Client: The target is a copper-binding protein from Rhodobacterales: MATTESGLILRDGFARAATPAAKAGAAFVVIENPTDMPDRLLAASTDAAKRVELHTHSMTDSGVMRMLHLPEGFEIPAGGQLVLERGGHHVMMMGLTRGLADGDAVEVTFTFERAGPVTVTLPVDLQRGAHGG

The starting minibinder is: DLPLKLSAQHIEVEEDSITVDLHGEEDGEEVYDELISYKKTAAKFRRFVLRNSVPGISSSGEPVISFIIEGVEYIFTLSQYDRLLRELEKLAQ

Structure prediction before any mutation:
Amino acid sequence: MATTESGLILRDGFARAATPAAKAGAAFVVIENPTDMPDRLLAASTDAAKRVELHTHSMTDSGVMRMLHLPEGFEIPAGGQLVLERGGHHVMMMGLTRGLADGDAVEVTFTFERAGPVTVTLPVDLQRGAHGG
Amino acid sequence: DLPLKLSAQHIEVEEDSITVDLHGEEDGEEVYDELISYKKTAAKFRRFVLRNSVPGISSSGEPVISFIIEGVEYIFTLSQYDRLLRELEKLAQ
Repeated sequence: MATTESGLILRDGFARAATPAAKAGAAFVVIENPTDMPDRLLAASTDAAKRVELHTHSMTDSGVMRMLHLPEGFEIPAGGQLVLERGGHHVMMMGLTRGLADGDAVEVTFTFERAGPVTVTLPVDLQRGAHGG
Repeated sequence: DLPLKLSAQHIEVEEDSITVDLHGEEDGEEVYDELISYKKTAAKFRRFVLRNSVPGISSSGEPVISFIIEGVEYIFTLSQYDRLLRELEKLAQ
């Protein structure tokens, strides 16, 4: 759990990759905003990847959800929260510079419009975060 | 001009959903996607897959089956494709 000077709370963070040999991984976190001012998650970065994007899922006409890059990022409402979870909004890490194995850790910097950059260490947890809910 | 190509890496099956994790490359940059099928729409997706899949050969020379959604080609090995169809059928019930 980490907090910003502005009052944002980052909790329950973790990272994973689809397989141990994958060149892409994902990171997840819950960001609570107990303040009366909205914020926005604009970007994320990490030394563990060449490129990092903020993604969500969108329903297609084919009846399946697919990932969508959101360059504008995600709003964090005043008094609300932003949930990054598998199957929803998430951080996409592309071009992993190393494998992500259970028990590793990844340092991720989240950049907020109001709160600025915040660096947290996320455990790699290949068993956590099943989507669907 | 050319559609983005993503190859299935893993199919994860859960009680109420199926997730396909996919990976590829565009202009030297790595691309990742997930396709998620939920119980409510699984029958629709299965029908789409059956109607729109075409056989092909991967860059490594292996037989594959693929379909296109919104300009992206989703590529499966034969065993992954067979598993996808079986799991979608189960999920839609």

All structures and binding effects here are computed rather than measured, so they may be mistaken.

The first trial makes E34Y and S37H in the binder's third strand. How does it fare?

Consultant: It ranks far worse than the start, which remains the running best. Binder E34 lies against target M67 and forms a salt bridge with target R86, while S37 only grazes target V64. The variant has no reliable pose. Losing the charge or crowding the strand with rings could be responsible, but the substitutions cannot be separated.

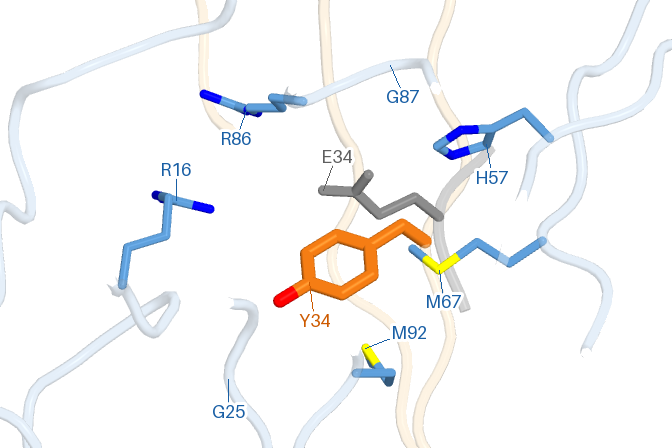
E34Y near target H57, M67 and R86, with the old side chain gray, the new one orange and target residues blue. Only one of the repeated predictions is pictured each time, with dashes for its possible hydrogen bonds; the discussion ignores those that don't recur across predictions.

Client: What about H23Y, in the second strand?

Consultant: That ranks better and is carried forward as the running best. The histidine brushes target A24, and the tyrosine brushes target K23 instead. Such faint contacts do not explain the gain.

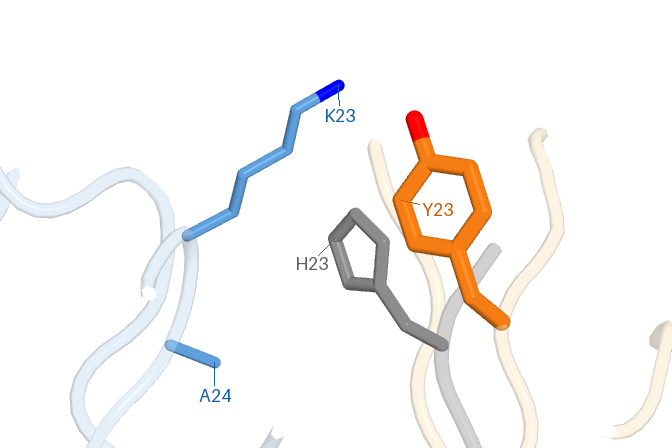
H23Y beside target K23 and A24.

Client: And I69T, in the fifth strand?

Consultant: The design ranks far worse. Binder I69 rests on target T60 and S62, and with threonine the complex cannot be placed with confidence. Threonine keeps the branched shape but is smaller and polar, so the site probably needs nonpolar bulk.

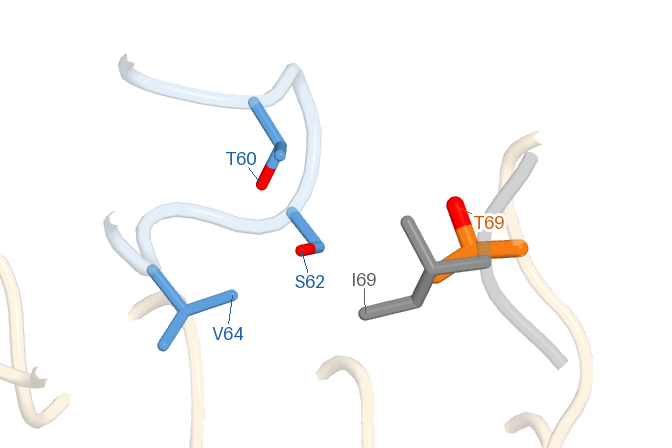
I69T with target T60, S62 and V64.

Client: How do D33L and E34G do together?

Consultant: They rank far worse. In the running best, binder D33 hydrogen-bonds to the backbone of target M67. E34 hydrogen-bonds to target H57, lies against M67 and pairs with it backbone to backbone. No dependable pose remains. Leucine has no polar side chain to offer and glycine tends to loosen strands, so either could be at fault.

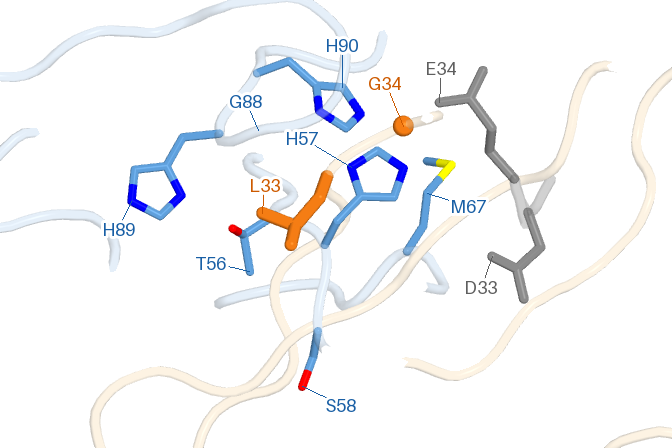
D33L and E34G, laid onto the earlier design's pose, near target H57 and M67.

Client: What happens with L35I, one step along that strand?

Consultant: It ranks worse. Both side chains sit against target V64 and R66, though binder Y32 loses touch with target T19. Branching closer to the backbone may fit less well, but the contacts offer no clear cause.

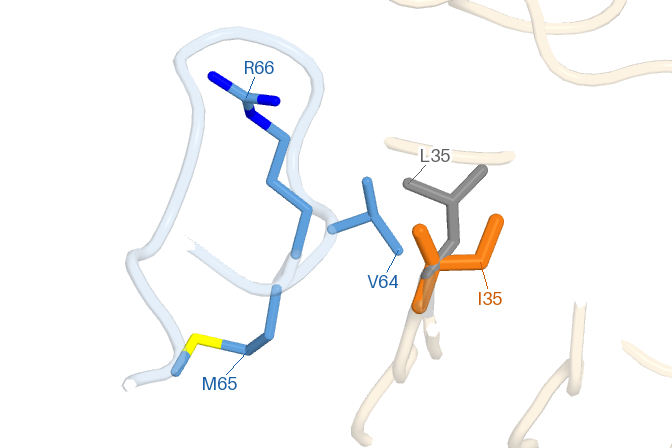
L35I against target V64, M65 and R66.

Client: What of E12D in the first strand, with T41S in a loop?

Consultant: This pair ranks worse. Aspartate keeps the salt bridge to target R86, and serine still touches target G63 and hydrogen-bonds to its backbone. Binder F45, however, slips off G63. Each substitution removes a carbon, perhaps loosening the fit, though neither is tested alone.

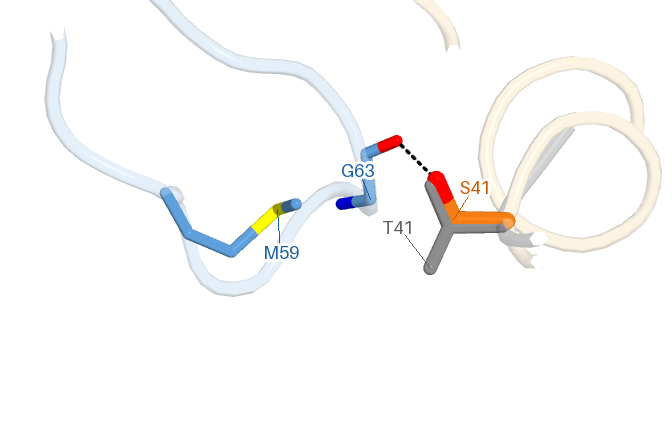
T41S near target M59 and G63.

Client: Next come S37V and Y38L, in the third strand.

Consultant: The result ranks far better, and both join H23Y in the running best. Valine settles against target V64, which serine hardly reached, and leucine takes over the tyrosine's contact with target M65. Elsewhere, binder H10 meets target T19 as Y32 leaves it, binder E12 gains a salt bridge to target R16, and binder F45 reaches target S62. Valine favors strands and both new side chains suit nonpolar neighbors, which plausibly seats the binder better. The credit belongs to the pair.

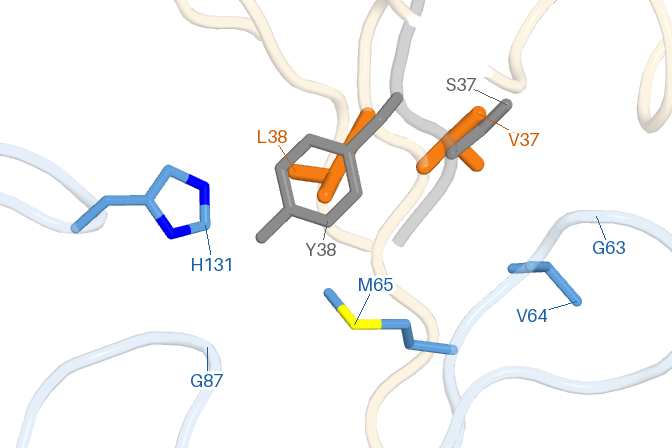
S37V and Y38L beside target G63, V64 and M65.

Client: Does Q9E, in the first strand, change anything?

Consultant: It ranks about the same, so the running best keeps Q9. Neither residue makes a lasting contact with the target, so the added charge presumably has little to act on.

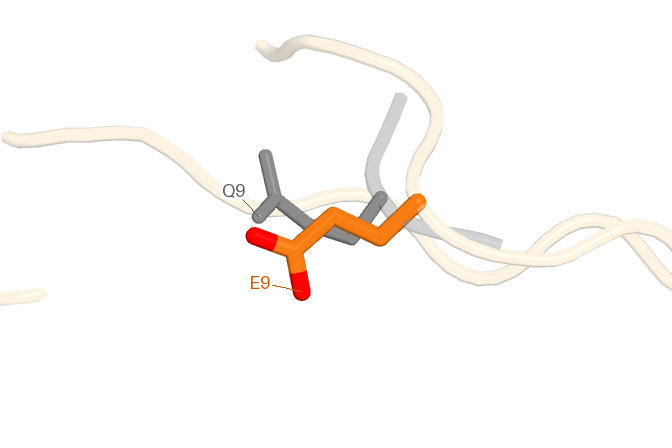
Q9E, with no target residue close enough to draw.

Client: How about F48L, in the first helix?

Consultant: That one ranks worse. Leucine still touches target S62, but the surroundings shift: binder L35, K44 and F45 lose contact with target R66, G63 and S62, respectively. New links, including a salt bridge from binder D33 to target R66, do not appear to compensate. The larger ring may help hold the helix against this target loop.

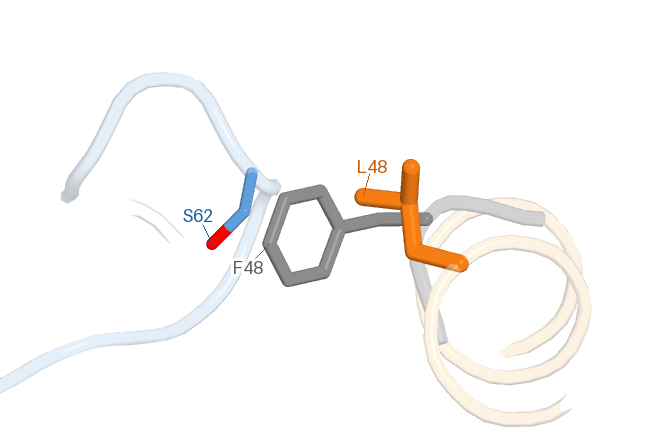
F48L next to target S62.

Client: And D33I combined with F45W?

Consultant: Far worse is how that ranks. Binder F45 covers target S62, G63 and V64, and D33 bonds to the backbone of target M67, but the variant's placement is uncertain. Tryptophan may be too large, or isoleucine may be a poor replacement for the polar aspartate.

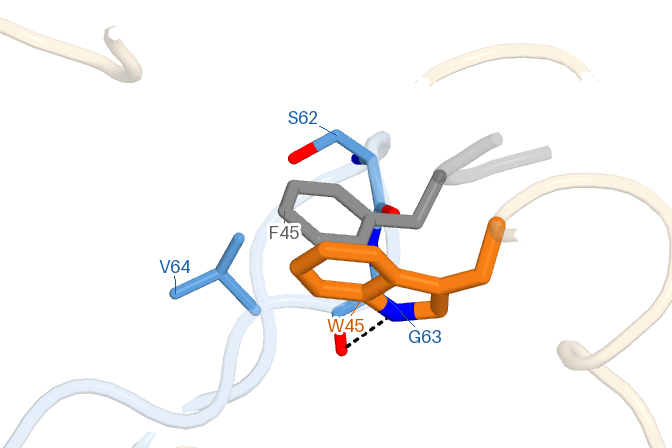
F45W beside target S62, G63 and V64.

Client: What do K44Y in the helix and E70S in a loop give?

Consultant: A design that ranks worse. Like the lysine, tyrosine hydrogen-bonds to the backbone of target D61 and touches target G63, and it adds contact with target S62. Serine gives up the salt bridge from binder E70 to target R66. That loss is a plausible cause, although this trial does not isolate it.

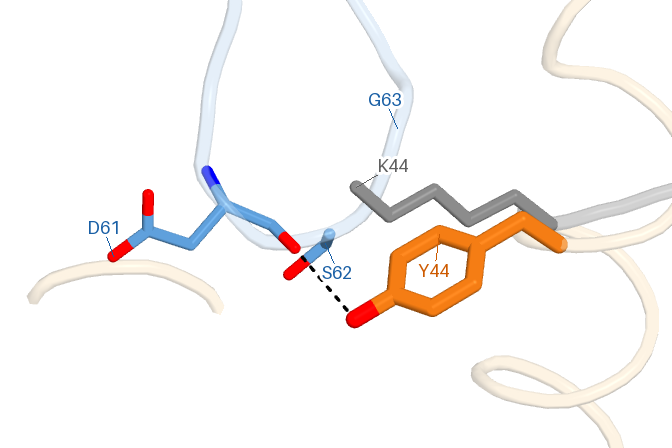
K44Y with target D61, S62 and G63.

Client: How does Y32R with D33N turn out, in the third strand?

Consultant: It ranks far worse. Binder Y32 spreads across target K23, A24, M92 and M94, while D33 holds the backbone of target M67. The variant yields no trustworthy pose. Arginine brings a positive charge to a largely nonpolar patch and asparagine removes a negative one, and either might matter.

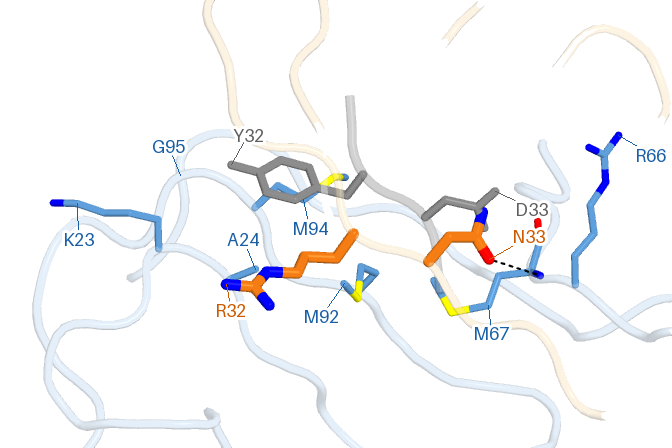
Y32R and D33N near target K23, A24, M67, M92 and M94.

Client: And Y32Q on its own?

Consultant: This too ranks far worse. Glutamine keeps target A24 and M92 but loses K23 and M94. Binder H10 also leaves target T19, and binder E14 loses its salt bridge to target R86, despite new contacts from binder E30 and E34. A slim polar side chain seems unable to cover the patch as the ring does.

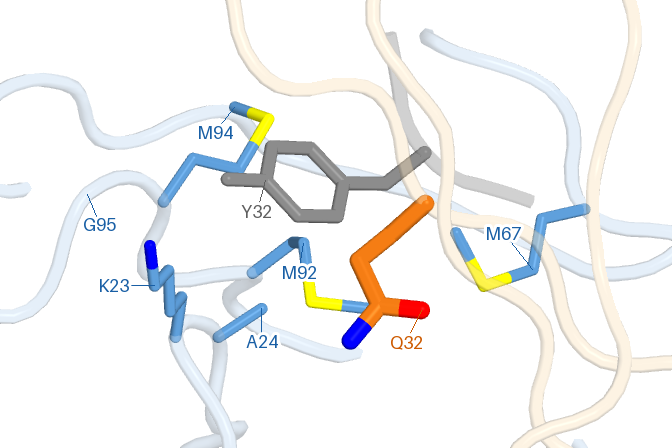
Y32Q among target K23, A24, M92 and M94.

Client: What about I36L, further along the strand?

Consultant: The ranking is worse. Leucine preserves the contacts with target H57 and M65, including the backbone pairing with M65, and also reaches target G87. Around target R66, though, binder L35 loses its packing and binder I69 its backbone hydrogen bond, while binder D33 gains a salt bridge. Isoleucine's preference for strands may keep this stretch better aligned.

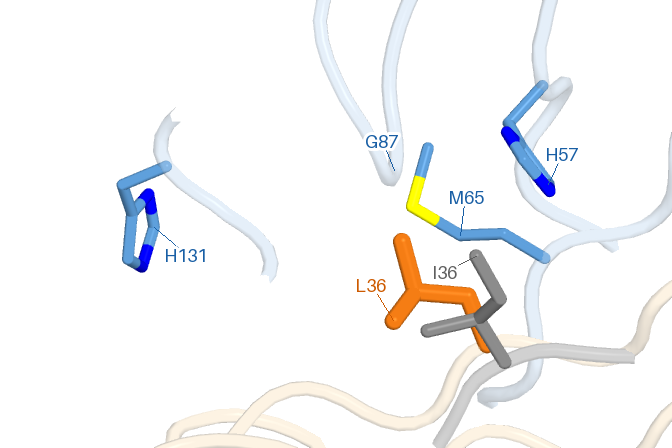
I36L near target H57, M65 and G87.

Client: Where do D33M and E34T land?

Consultant: They rank far worse. Binder D33 and E34 provide hydrogen bonds to the target's M67 backbone and H57, respectively, and without these acids no convincing pose emerges. Every trial altering either goes this way, which suggests they help position the strand, but each includes another substitution.

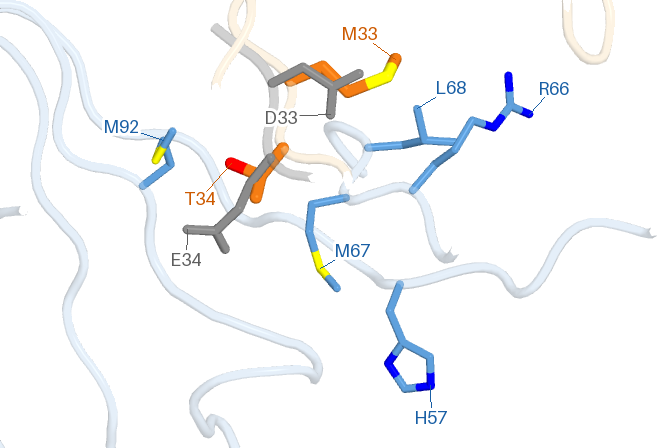
D33M and E34T beside target H57, R66 and M67.

Client: How does E14Q do, in the first strand?

Consultant: It ranks worse. Binder E14 forms a salt bridge with target R86, whereas glutamine finds no steady partner. Binder E12 also loses target R16, and binder H10 loses target T19, while third-strand contacts rearrange. Since the two side chains are similar in size, charge is probably what matters.

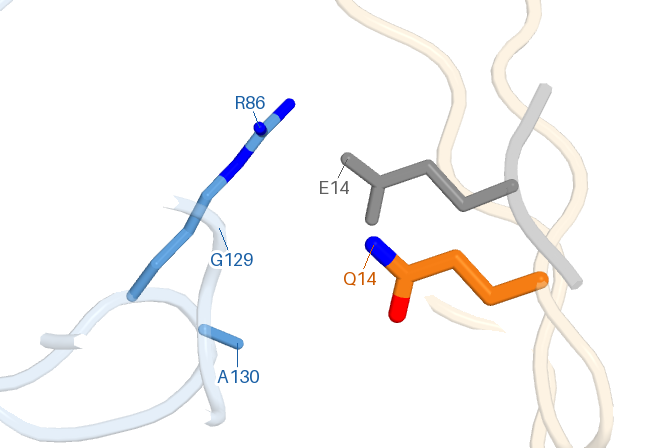
E14Q with target R86, G129 and A130.

Client: And E12T together with Y32L?

Consultant: That combination ranks far worse. Threonine gives up the salt bridges to target R16 and R86, merely skimming target H131 and G132. Leucine holds target A24 and M92 but misses K23 and M94. Binder H10 and Y74 also let go of target T19 and R66. Both substitutions remove contacts, so their shares are unknown.

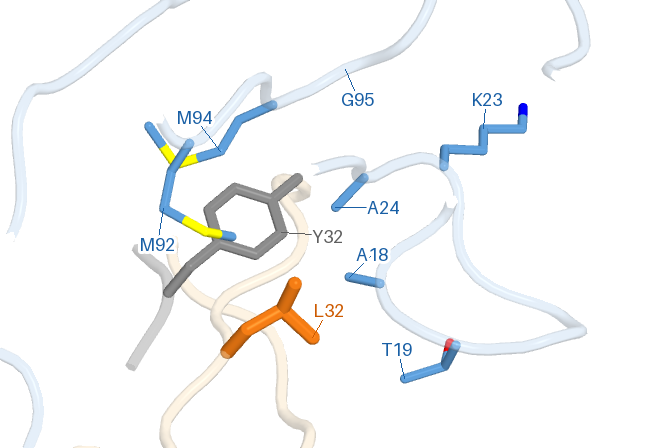
Y32L near target K23, A24, M92 and M94.

Client: What does E70K do in its loop?

Consultant: It makes the design rank worse. The salt bridge to target R66 disappears, and lysine scarcely touches that like-charged arginine. Together with the earlier E70S variant, this suggests the position needs an acid.

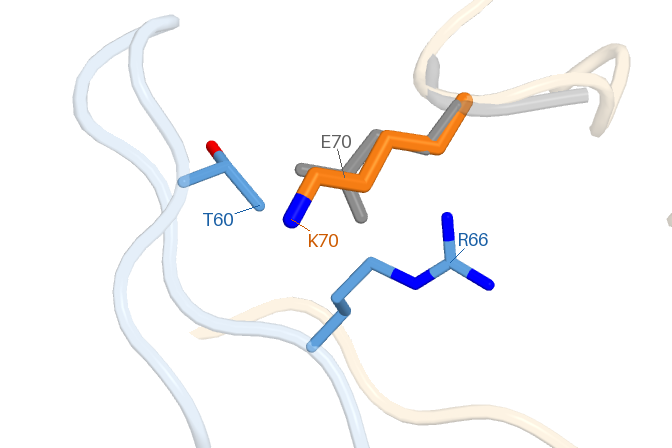
E70K beside target T60 and R66.

Client: And Y32R by itself?

Consultant: Alone, it ranks far worse. Arginine keeps target A24 and M92 but loses K23 and M94, as glutamine and leucine do. Binder H10 again leaves target T19, while binder D33 gains packing against target M67. Charged, polar and aliphatic replacements share this pattern, which points to the breadth of the tyrosine ring.

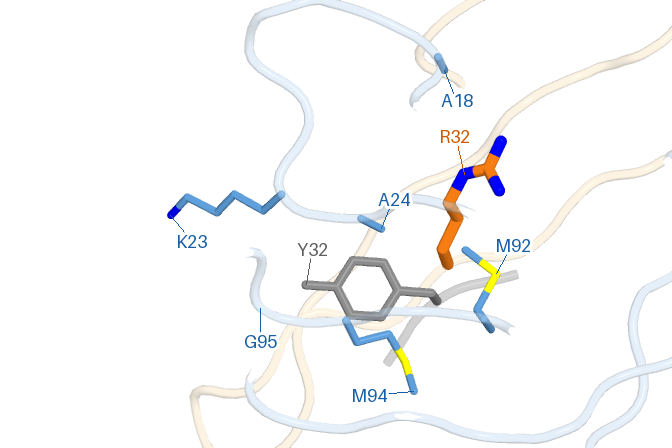
Y32R among target K23, A24, M92 and M94.

Client: Which design is best overall?

Consultant: The one carrying H23Y, S37V and Y38L. It ranks far better than the start and has a confidently predicted interface: DLPLKLSAQHIEVEEDSITVDLYGEEDGEEVYDELIVLKKTAAKFRRFVLRNSVPGISSSGEPVISFIIEGVEYIFTLSQYDRLLRELEKLAQ

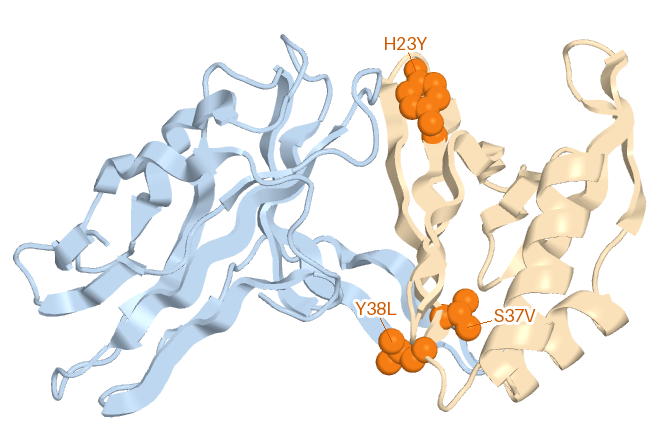
The final complex, with the target pale blue, the binder pale orange and side chains that differ from the start as orange spheres.

Client: So what does this target want from a binder?

Consultant: The predictions favor a strand running along target V64 to M67, with binder I36 pairing backbone to backbone with M65. Its nonpolar stretch does best as L35, I36, V37 and L38, the last two supported only as a pair. Binder Y32 supplies a broad ring over target K23, A24, M92 and M94. Binder F45, F48 and I69 provide nonpolar bulk against target T60 to V64, and Y23 is favored for unclear reasons.

Around that core, the predictions favor acids facing the target's arginines: binder E12 at R16 and R86, E14 at R86, and E70 at R66. Binder E29 pairs with target R51 but is untested. Binder D33 and E34 look worth keeping for their hydrogen bonds, though that evidence comes from combined substitutions.

For predicted binding, avoid replacing the ring of binder Y32, neutralizing or reversing those acids, and shrinking F48 or I69. Even swapping leucine and isoleucine at binder positions 35 and 36 ranks worse, so shape appears to matter as much as nonpolar character.